The binder covers a surface of the Enterobacterales lysis protein made up of an exposed β-strand edge, nearby strands and their flanking loops. Every structure here is a model, and each effect on binding is calculated rather than measured.

Target sequence: MIGLLLLSTAGASMVFDRFVMKRSKITGLRVGEHKVEKGYLRIPFFFDTKFNRLKGATIEYTLRDAQFPTTVITGGRRTLEHSRAGSNCEYLDVATSKISTNGAWIVHVKIVHGDSFYNPLYRIFPWT

Starting minibinder, 86 residues: GEFWAFLEADGETERVRVWIWRDDDGTLSLAILILEEPEPGHGDEVVMDVVTVRIEPGEASEEEMMRELMDRGRRVFARVVRERRQ

Folding the sequences together gives this model.
């Protein structure tokens, strides 16, 4: 939760973002079949982008057991600098030593596209 | 794997996708993707929640396994939706 400090520093940017810059760099986000392989539960995530190498882009995730959702089992963060324009696949792997292979889980994923929001040239000259 | 059900639902700010499949060993799996656009002013963020359910074969019939899969999926999905509204 972001406090009141953002209101004091982001007025014009927020107006500009709301009406002009509000477009996702990542579309077609979907999940594939998860499987247990070689000691890991692997969950594939697919997405599309119009931009090569989403500089400054990161993916963050947390895994929670559905029975005890207030406790995070594991989490991670990594960069997406190797993404390509078009279709992409990323994997979330969780060691089976940390989970039951029979159960229910909640994966919370946040993908941050970088700081292009504060660079109006992004609309005109997107990353490559 | 083998796919049986597929659901797409789109609201004003949310996309929901559901997949169900069976592996060669008889394991039934469910995934529910809930995708939401970020609030303005937070940069370019995309947030999603994925509910995953996995039931390995045992003595229960496939019908019982499917019912349990759907029941657990529905309950966890409802919880995630409530949490996102807070």
């Amino acid at each position: 939760m972001i406090g009141l400090l953002l209101l004091s520093t982001a007025g014009a940017s927020m107006v500009f973002d709301r009406f002009v810059m509000k477009r996702s760099k990542i579309t077609g986000l979907r999940v594939g079949e998860h499987k247990v392989e070689k000691g890991y539960l692997r969950i594939p995530f697919f997405f599309d982008t119009k931009f090569n190498r989403l500089k400054g882009a990161t993916i963050e995730y947390t895994l929670r057991d559905a029975q005890f959702p207030t406790t995070v089992i594991t989490g991670g963060r990594r960069t997406l600098e190797h993404s390509r324009a078009g279709s992409n696949c990323e994997y979330l792997d969780v060691a089976t030593s940390k989970i039951s292979t029979n159960g229910a889980w909640i994966v919370h994923v946040k993908i941050v596209h970088g700081d292009s929001f504060y660079n109006p040239l992004y609309r005109i000259f997107p990353w490559t | 794997g083998e796919f049986w059900a597929f659901l797409e639902a789109d609201g004003e700010t949310e996309r929901v996708r559901v997949w169900i499949w069976r592996d060669d060993d008889g394991t039934l799996s469910l995934a529910i993707l809930i995708l939401e656009e970020p609030e303005p002013g937070h940069g370019d963020e995309v947030v999603m929640d994925v509910v995953t359910v996995r039931i390995e074969p045992g003595e229960a019939s496939e019908e019982e396994m499917m019912r349990e899969l759907m029941d657990r999926g529905r309950r966890v999905f409802a919880r995630v939706v409530r949490e996102r509204r807070q």

The binder's fourth strand pairs with the target's backbone from Gly103 to Ile111. Its second and third strands meet target Leu29, Glu33 and His34, while its helix rests on target Ala66 and Ile106. Each round alters the template, the best design so far, and is judged against it.

Round 1 tests T52N, which is predicted to destabilize the complex greatly. Binder Thr52, in the pairing strand, lies against target His34 and shares a backbone hydrogen bond with target Trp105. The variant has no reliable placement, perhaps because asparagine is more polar and less suited to a strand.

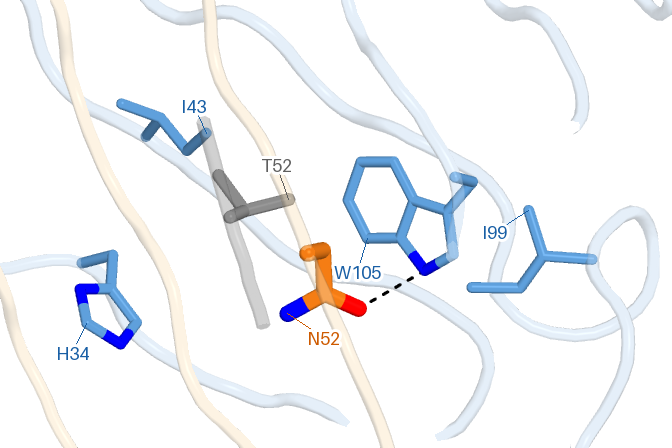
T52N, with the old side chain in gray, the new one in orange, and target His34, Ile43, Ile99 and Trp105 in blue. Each close-up shows one of several predicted models, with close polar atoms joined by dashes; the description keeps to bonds found in a majority of the models.

With L30F and V46D in round 2, predicted binding comes out far weaker than for the template. Binder Leu30 only grazes target His34, whereas binder Val46 pairs with target Ile111 and touches target His113. No dependable pose results. Aspartate may weaken the strand pairing, but the two swaps cannot be separated.

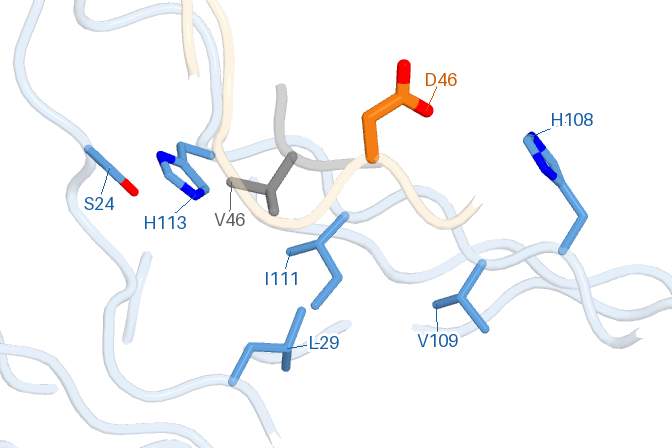
V46D laid onto the template's pose, near target Leu29, Ile111 and His113.

The D49S and T52Y variant of round 3 is dropped, as it is expected to bind far worse. In the template, binder Asp49 hydrogen-bonds to target His108 and binder Thr52 meets target His34. Serine may fall short or tyrosine may crowd its site, though the modelled complex is too uncertain to say.

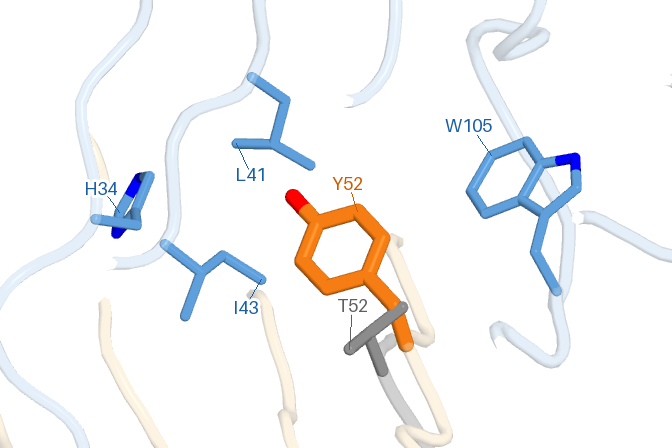
T52Y among target His34, Leu41, Ile43 and Trp105.

In round 4, R72P strongly destabilizes the modelled complex. Binder Arg72 sits in the helix and only brushes target Gly103 and Ala104, yet the variant cannot be placed with confidence. Proline lacks the backbone hydrogen that helices rely on, so damage to the binder's fold is a plausible cause.

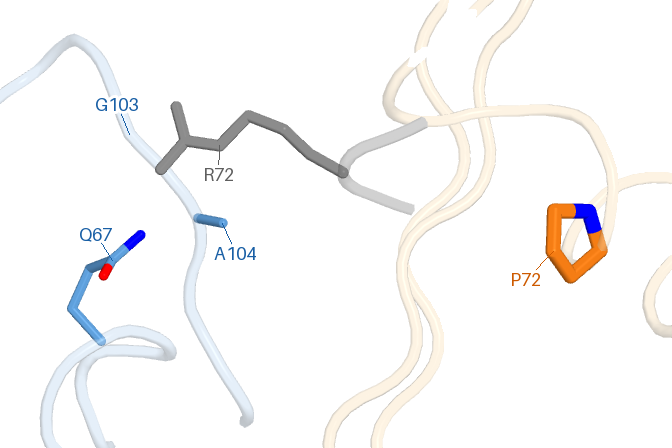
R72P overlaid on the template's pose, beside target Gln67, Gly103 and Ala104.

With W19F and V46W in round 5, computed binding is much weaker. Binder Trp19, in the second strand, lightly touches target Val31, and binder Val46 pairs with target Ile111. One swap shrinks an aromatic side chain and the other adds bulk to the pairing strand. The pose is unresolved, and neither swap is tested alone.

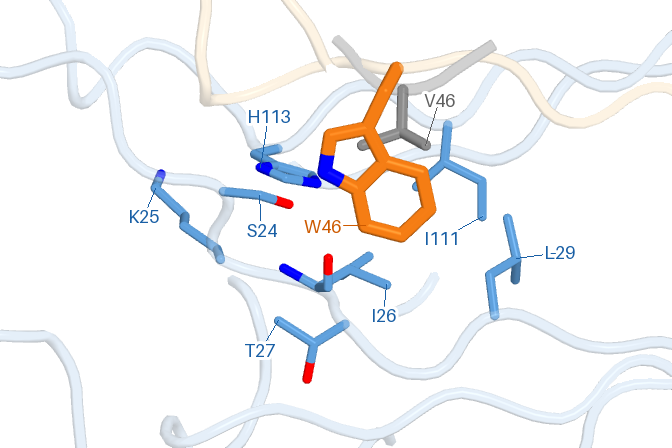
V46W laid onto the template's pose, near target Ser24, Leu29, Ile111 and His113.

Round 6's variant, F3W with E56D, is set aside because it is predicted to bind worse. Binder Trp3 loses the contact that phenylalanine makes with target Glu33. In a binder loop, the shorter Asp56 keeps a backbone hydrogen bond to target Asn102 but gives up the bond to target Thr101. The binder also shifts, bringing its Trp4 and Phe6 against target His34 while its Arg54 loses contacts with target Thr101 and Trp105.

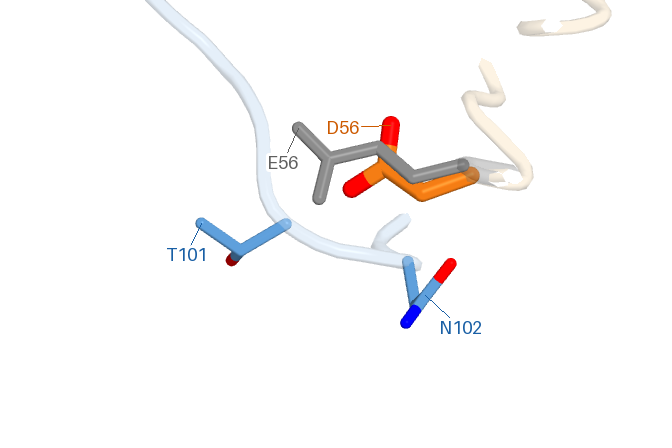
E56D beside target Thr101 and Asn102, with the old binder laid onto the new pose.

The predicted outcome of F3Y and I55P in round 7 is a far less stable complex. In the template, binder Phe3 leans on target Glu33 and binder Ile55 skims target Asn102. The variant finds no convincing pose. Proline may distort the end of the pairing strand, although the tyrosine could also contribute.

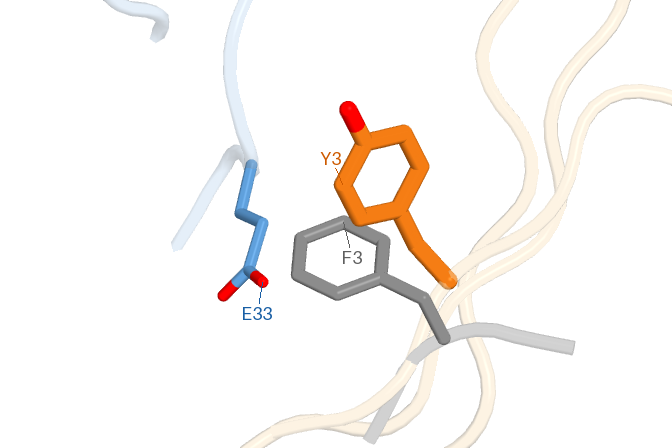
F3Y overlaid on the template's pose, next to target Glu33.

With M48L in round 8, modelled binding comes out far weaker. Binder Met48 reaches from the pairing strand to target Leu29, Phe45 and Val109. Leucine is also hydrophobic but yields no reliable pose, which suggests that this patch needs methionine's flexible, unbranched chain.

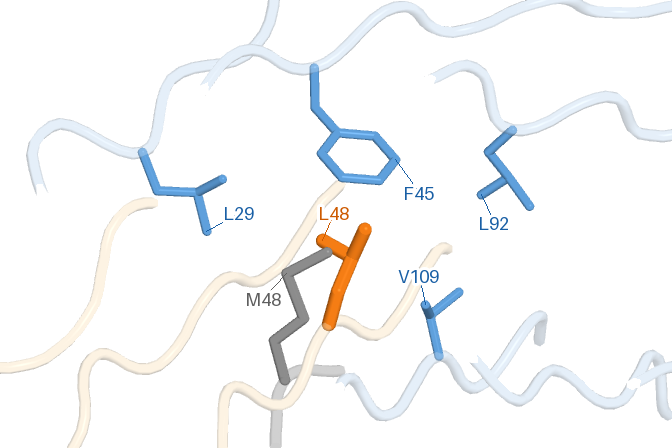
M48L among target Leu29, Phe45, Leu92 and Val109.

The W21H variant of round 9 is discarded, with much poorer predicted binding. Binder Trp21, in the second strand, lies across target Glu33 and His34. With histidine the placement becomes uncertain, possibly because a smaller, more polar ring covers this loop poorly.

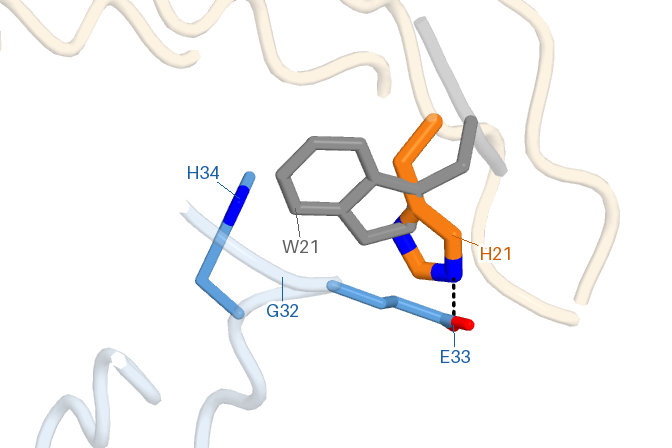
W21H beside target Gly32, Glu33 and His34.

Round 10 combines E37Q and M48W, which sharply destabilize the computed complex. Binder Glu37 lies in a loop with no lasting target contact, while binder Met48 meets the hydrophobic patch around target Phe45. Tryptophan may be too bulky there, but paired swaps and an unsettled pose leave this open.

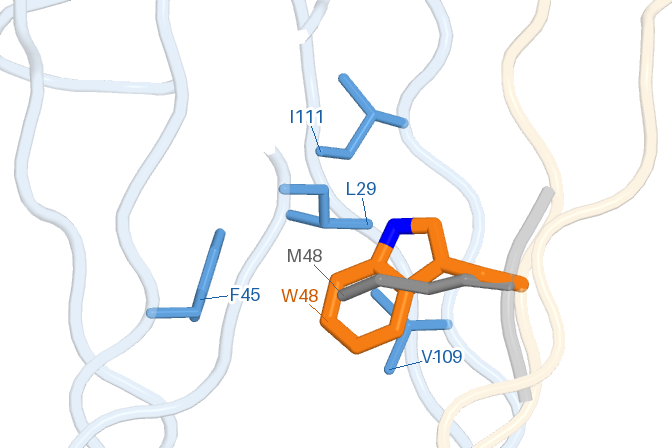
M48W among target Leu29, Phe45, Val109 and Ile111.

With V50Y in round 11, binding is predicted to be weaker. Binder Val50 touches target Val31 and pairs with the backbone of target Val107. The variant has no trustworthy pose, and a large ring may fit badly where the compact valine sits.

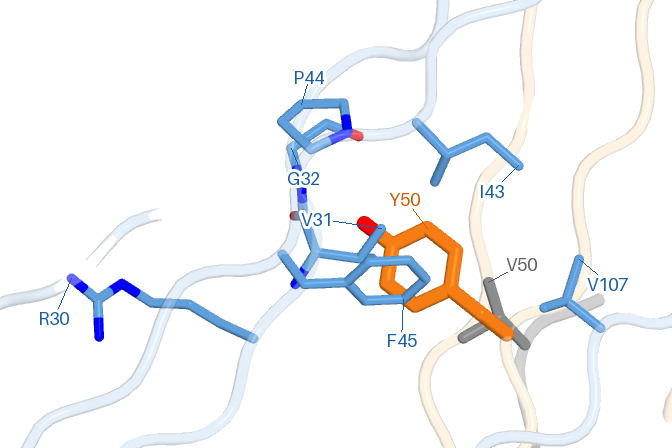
V50Y laid onto the template's pose, near target Val31, Ile43, Phe45 and Val107.

The M48V and R54H variant of round 12 is dropped, as it binds far worse in the calculation. Binder Met48 normally reaches target Phe45, and binder Arg54 lies along target Val36 and Trp105 while hydrogen-bonding to the backbone of target Thr101. Both replacements are shorter and may lose that reach, though no clear pose emerges to show it.

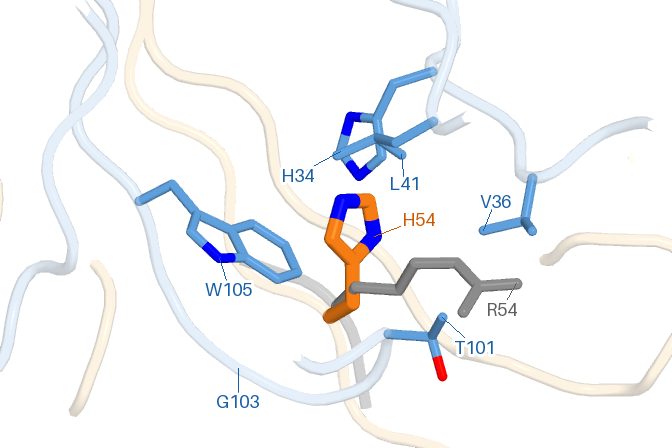
R54H overlaid on the template's pose, near target Val36, Thr101 and Trp105.

In round 13, D44L is predicted to destabilize the complex. Leucine in this binder loop keeps aspartate's backbone hydrogen bond and packing with target His113, and adds a contact with target Tyr122. The pose shifts, but the contacts do not explain the loss.

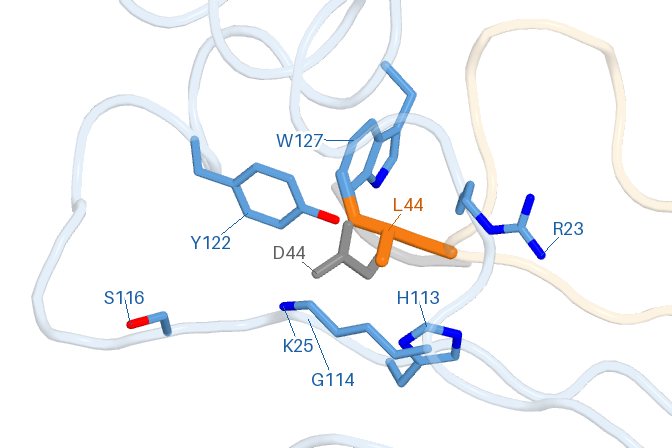
D44L near target Arg23, Lys25, His113 and Tyr122.

With T52L in round 14, predicted binding comes out stronger. Binder Leu52 retains the contact with target His34 and the backbone bond to target Trp105, and now also packs against target Ile43 and Trp105. This hydrophobic fit, which asparagine and tyrosine presumably cannot match, appears to outweigh the packing lost by binder Asp49 and Val53 on target His108 and Ala104. The variant becomes the template.

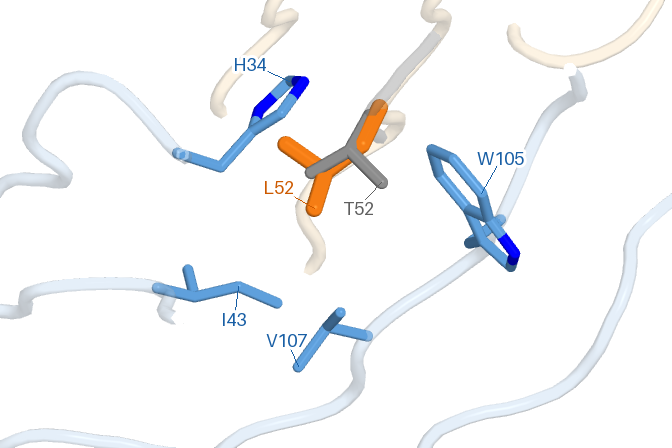
T52L among target His34, Ile43, Trp105 and Val107.

The D23A and G43E variant of round 15 is a keeper, predicted to bind far better. Neither replaced residue has a steady target contact in the template. Binder Glu43 now forms a backbone hydrogen bond from its loop to target Ser24, and binder Ala23 just reaches target Glu33. Elsewhere, binder Gly1, Trp19 and Trp21 gain contacts with target Glu33, Arg30 and Val31 respectively, while Trp21 leaves target His34. Binder Asp23 lies near target Glu33 in the starting design, so relief of charge repulsion may help, but neither swap is isolated. Both join T52L in the template.

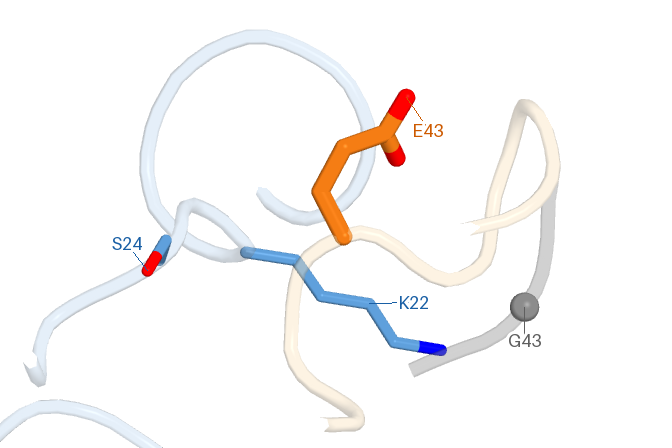
G43E beside target Lys22 and Ser24, with the old binder laid onto the new pose.

The computed outcome of W21K in round 16 is a large loss of complex stability. Binder Trp21 covers target Val31, Gly32 and Glu33, whereas lysine keeps only Glu33, forming a salt bridge. Binder Gly1, Trp19 and Ala31 also lose contacts. Together with the histidine result, this suggests that tryptophan's broad surface matters more than a complementary charge.

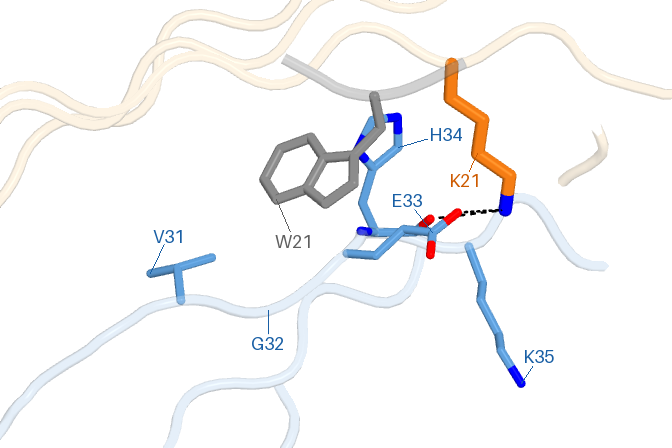
W21K along target Val31, Gly32, Glu33, His34 and Lys35.

With R54I in round 17, expected binding is far weaker. Binder Ile54 keeps the backbone bond to target Gly103 and touches target Thr101. It loses arginine's hydrogen bond to that threonine and its packing on target His34, Val36 and Trp105. The site seems to need both length and a polar tip.

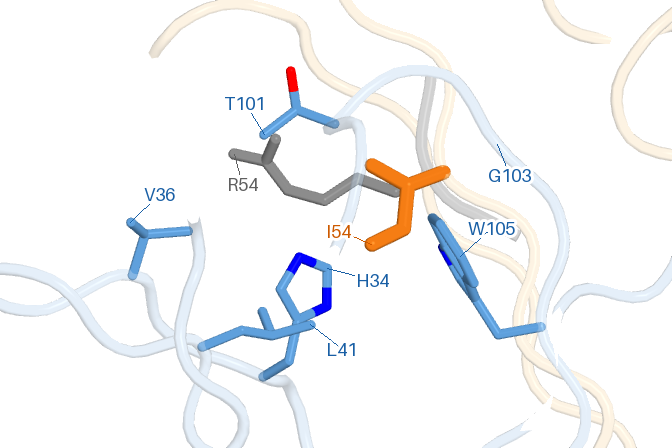
R54I among target His34, Val36, Thr101, Gly103 and Trp105.

The G1Q variant of round 18 is not kept, since it is modelled to bind worse. The backbone of binder Gly1 hydrogen-bonds to target Glu33, while glutamine makes no consistent contact. Binder Ser29 and Glu43 also lose their links to target His34 and Ser24. Glycine's small size may let the chain terminus approach the target.

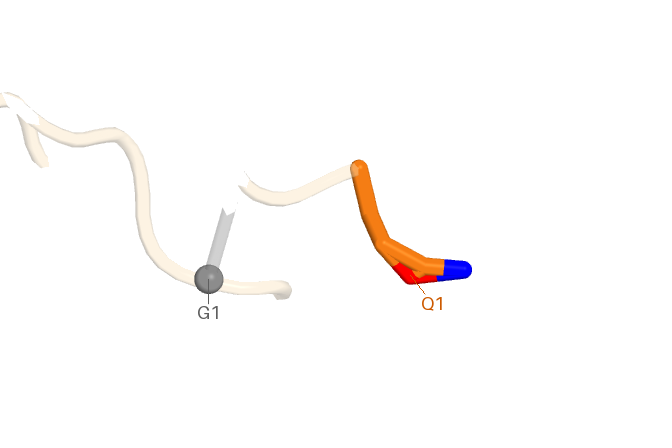
G1Q, with the old binder laid onto the new pose and no target residue close enough to draw.

Round 19 pairs L35V with R54V, which heavily destabilizes the predicted complex. Binder Val35, in the third strand, still touches target Leu29. Binder Val54 keeps target Gly103 and Trp105 but loses target His34, Val36 and Thr101, and the bond from binder Glu43 to target Ser24 disappears. The result resembles R54I, although L35V may share the responsibility.

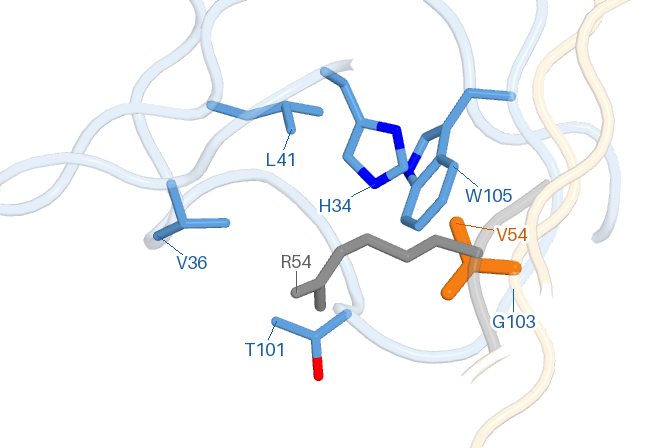
R54V among target His34, Val36, Thr101, Gly103 and Trp105.

The best design overall is that of round 15, carrying D23A, G43E and T52L. Its interface is modelled with confidence, and it is predicted to bind far better than the starting design.

Final sequence: GEFWAFLEADGETERVRVWIWRADDGTLSLAILILEEPEPGHEDEVVMDVVLVRIEPGEASEEEMMRELMDRGRRVFARVVRERRQ

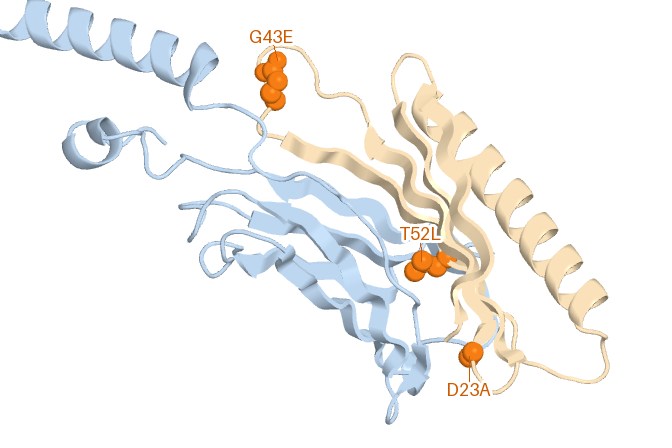
The whole final complex, with the target in pale blue, the binder in pale orange and the side chains that differ from the start as orange spheres.

The predictions favor a binder that pairs a strand with the target's edge from Gly103 to Ile111 and fits its side chains closely to the adjoining surface. On that binder strand they favor compact valines at 46 and 50, flexible Met48 against target Leu29, Phe45 and Val109, and hydrophobic Leu52 against target Ile43 and Trp105. Binder position 54 does best with arginine, which combines a long packing surface with a hydrogen bond to target Thr101.

Around the strand, they favor the broad ring of binder Trp21 over target Val31 to Glu33, a glycine at the binder's N-terminus, and binder Ala23 and Glu43 taken together. Binder Val76 and Val80 add helix contacts with target Ile106, though neither is varied here. The binder changes to avoid are proline in the helix, leucine at 44 or 48, tyrosine at 50, asparagine at 52, smaller polar residues at 21 and short branched ones at 54. Bulky rings at 46, 48 or 52, aspartate at 46 and proline at 55 also look unfavorable, but that evidence comes only from paired swaps.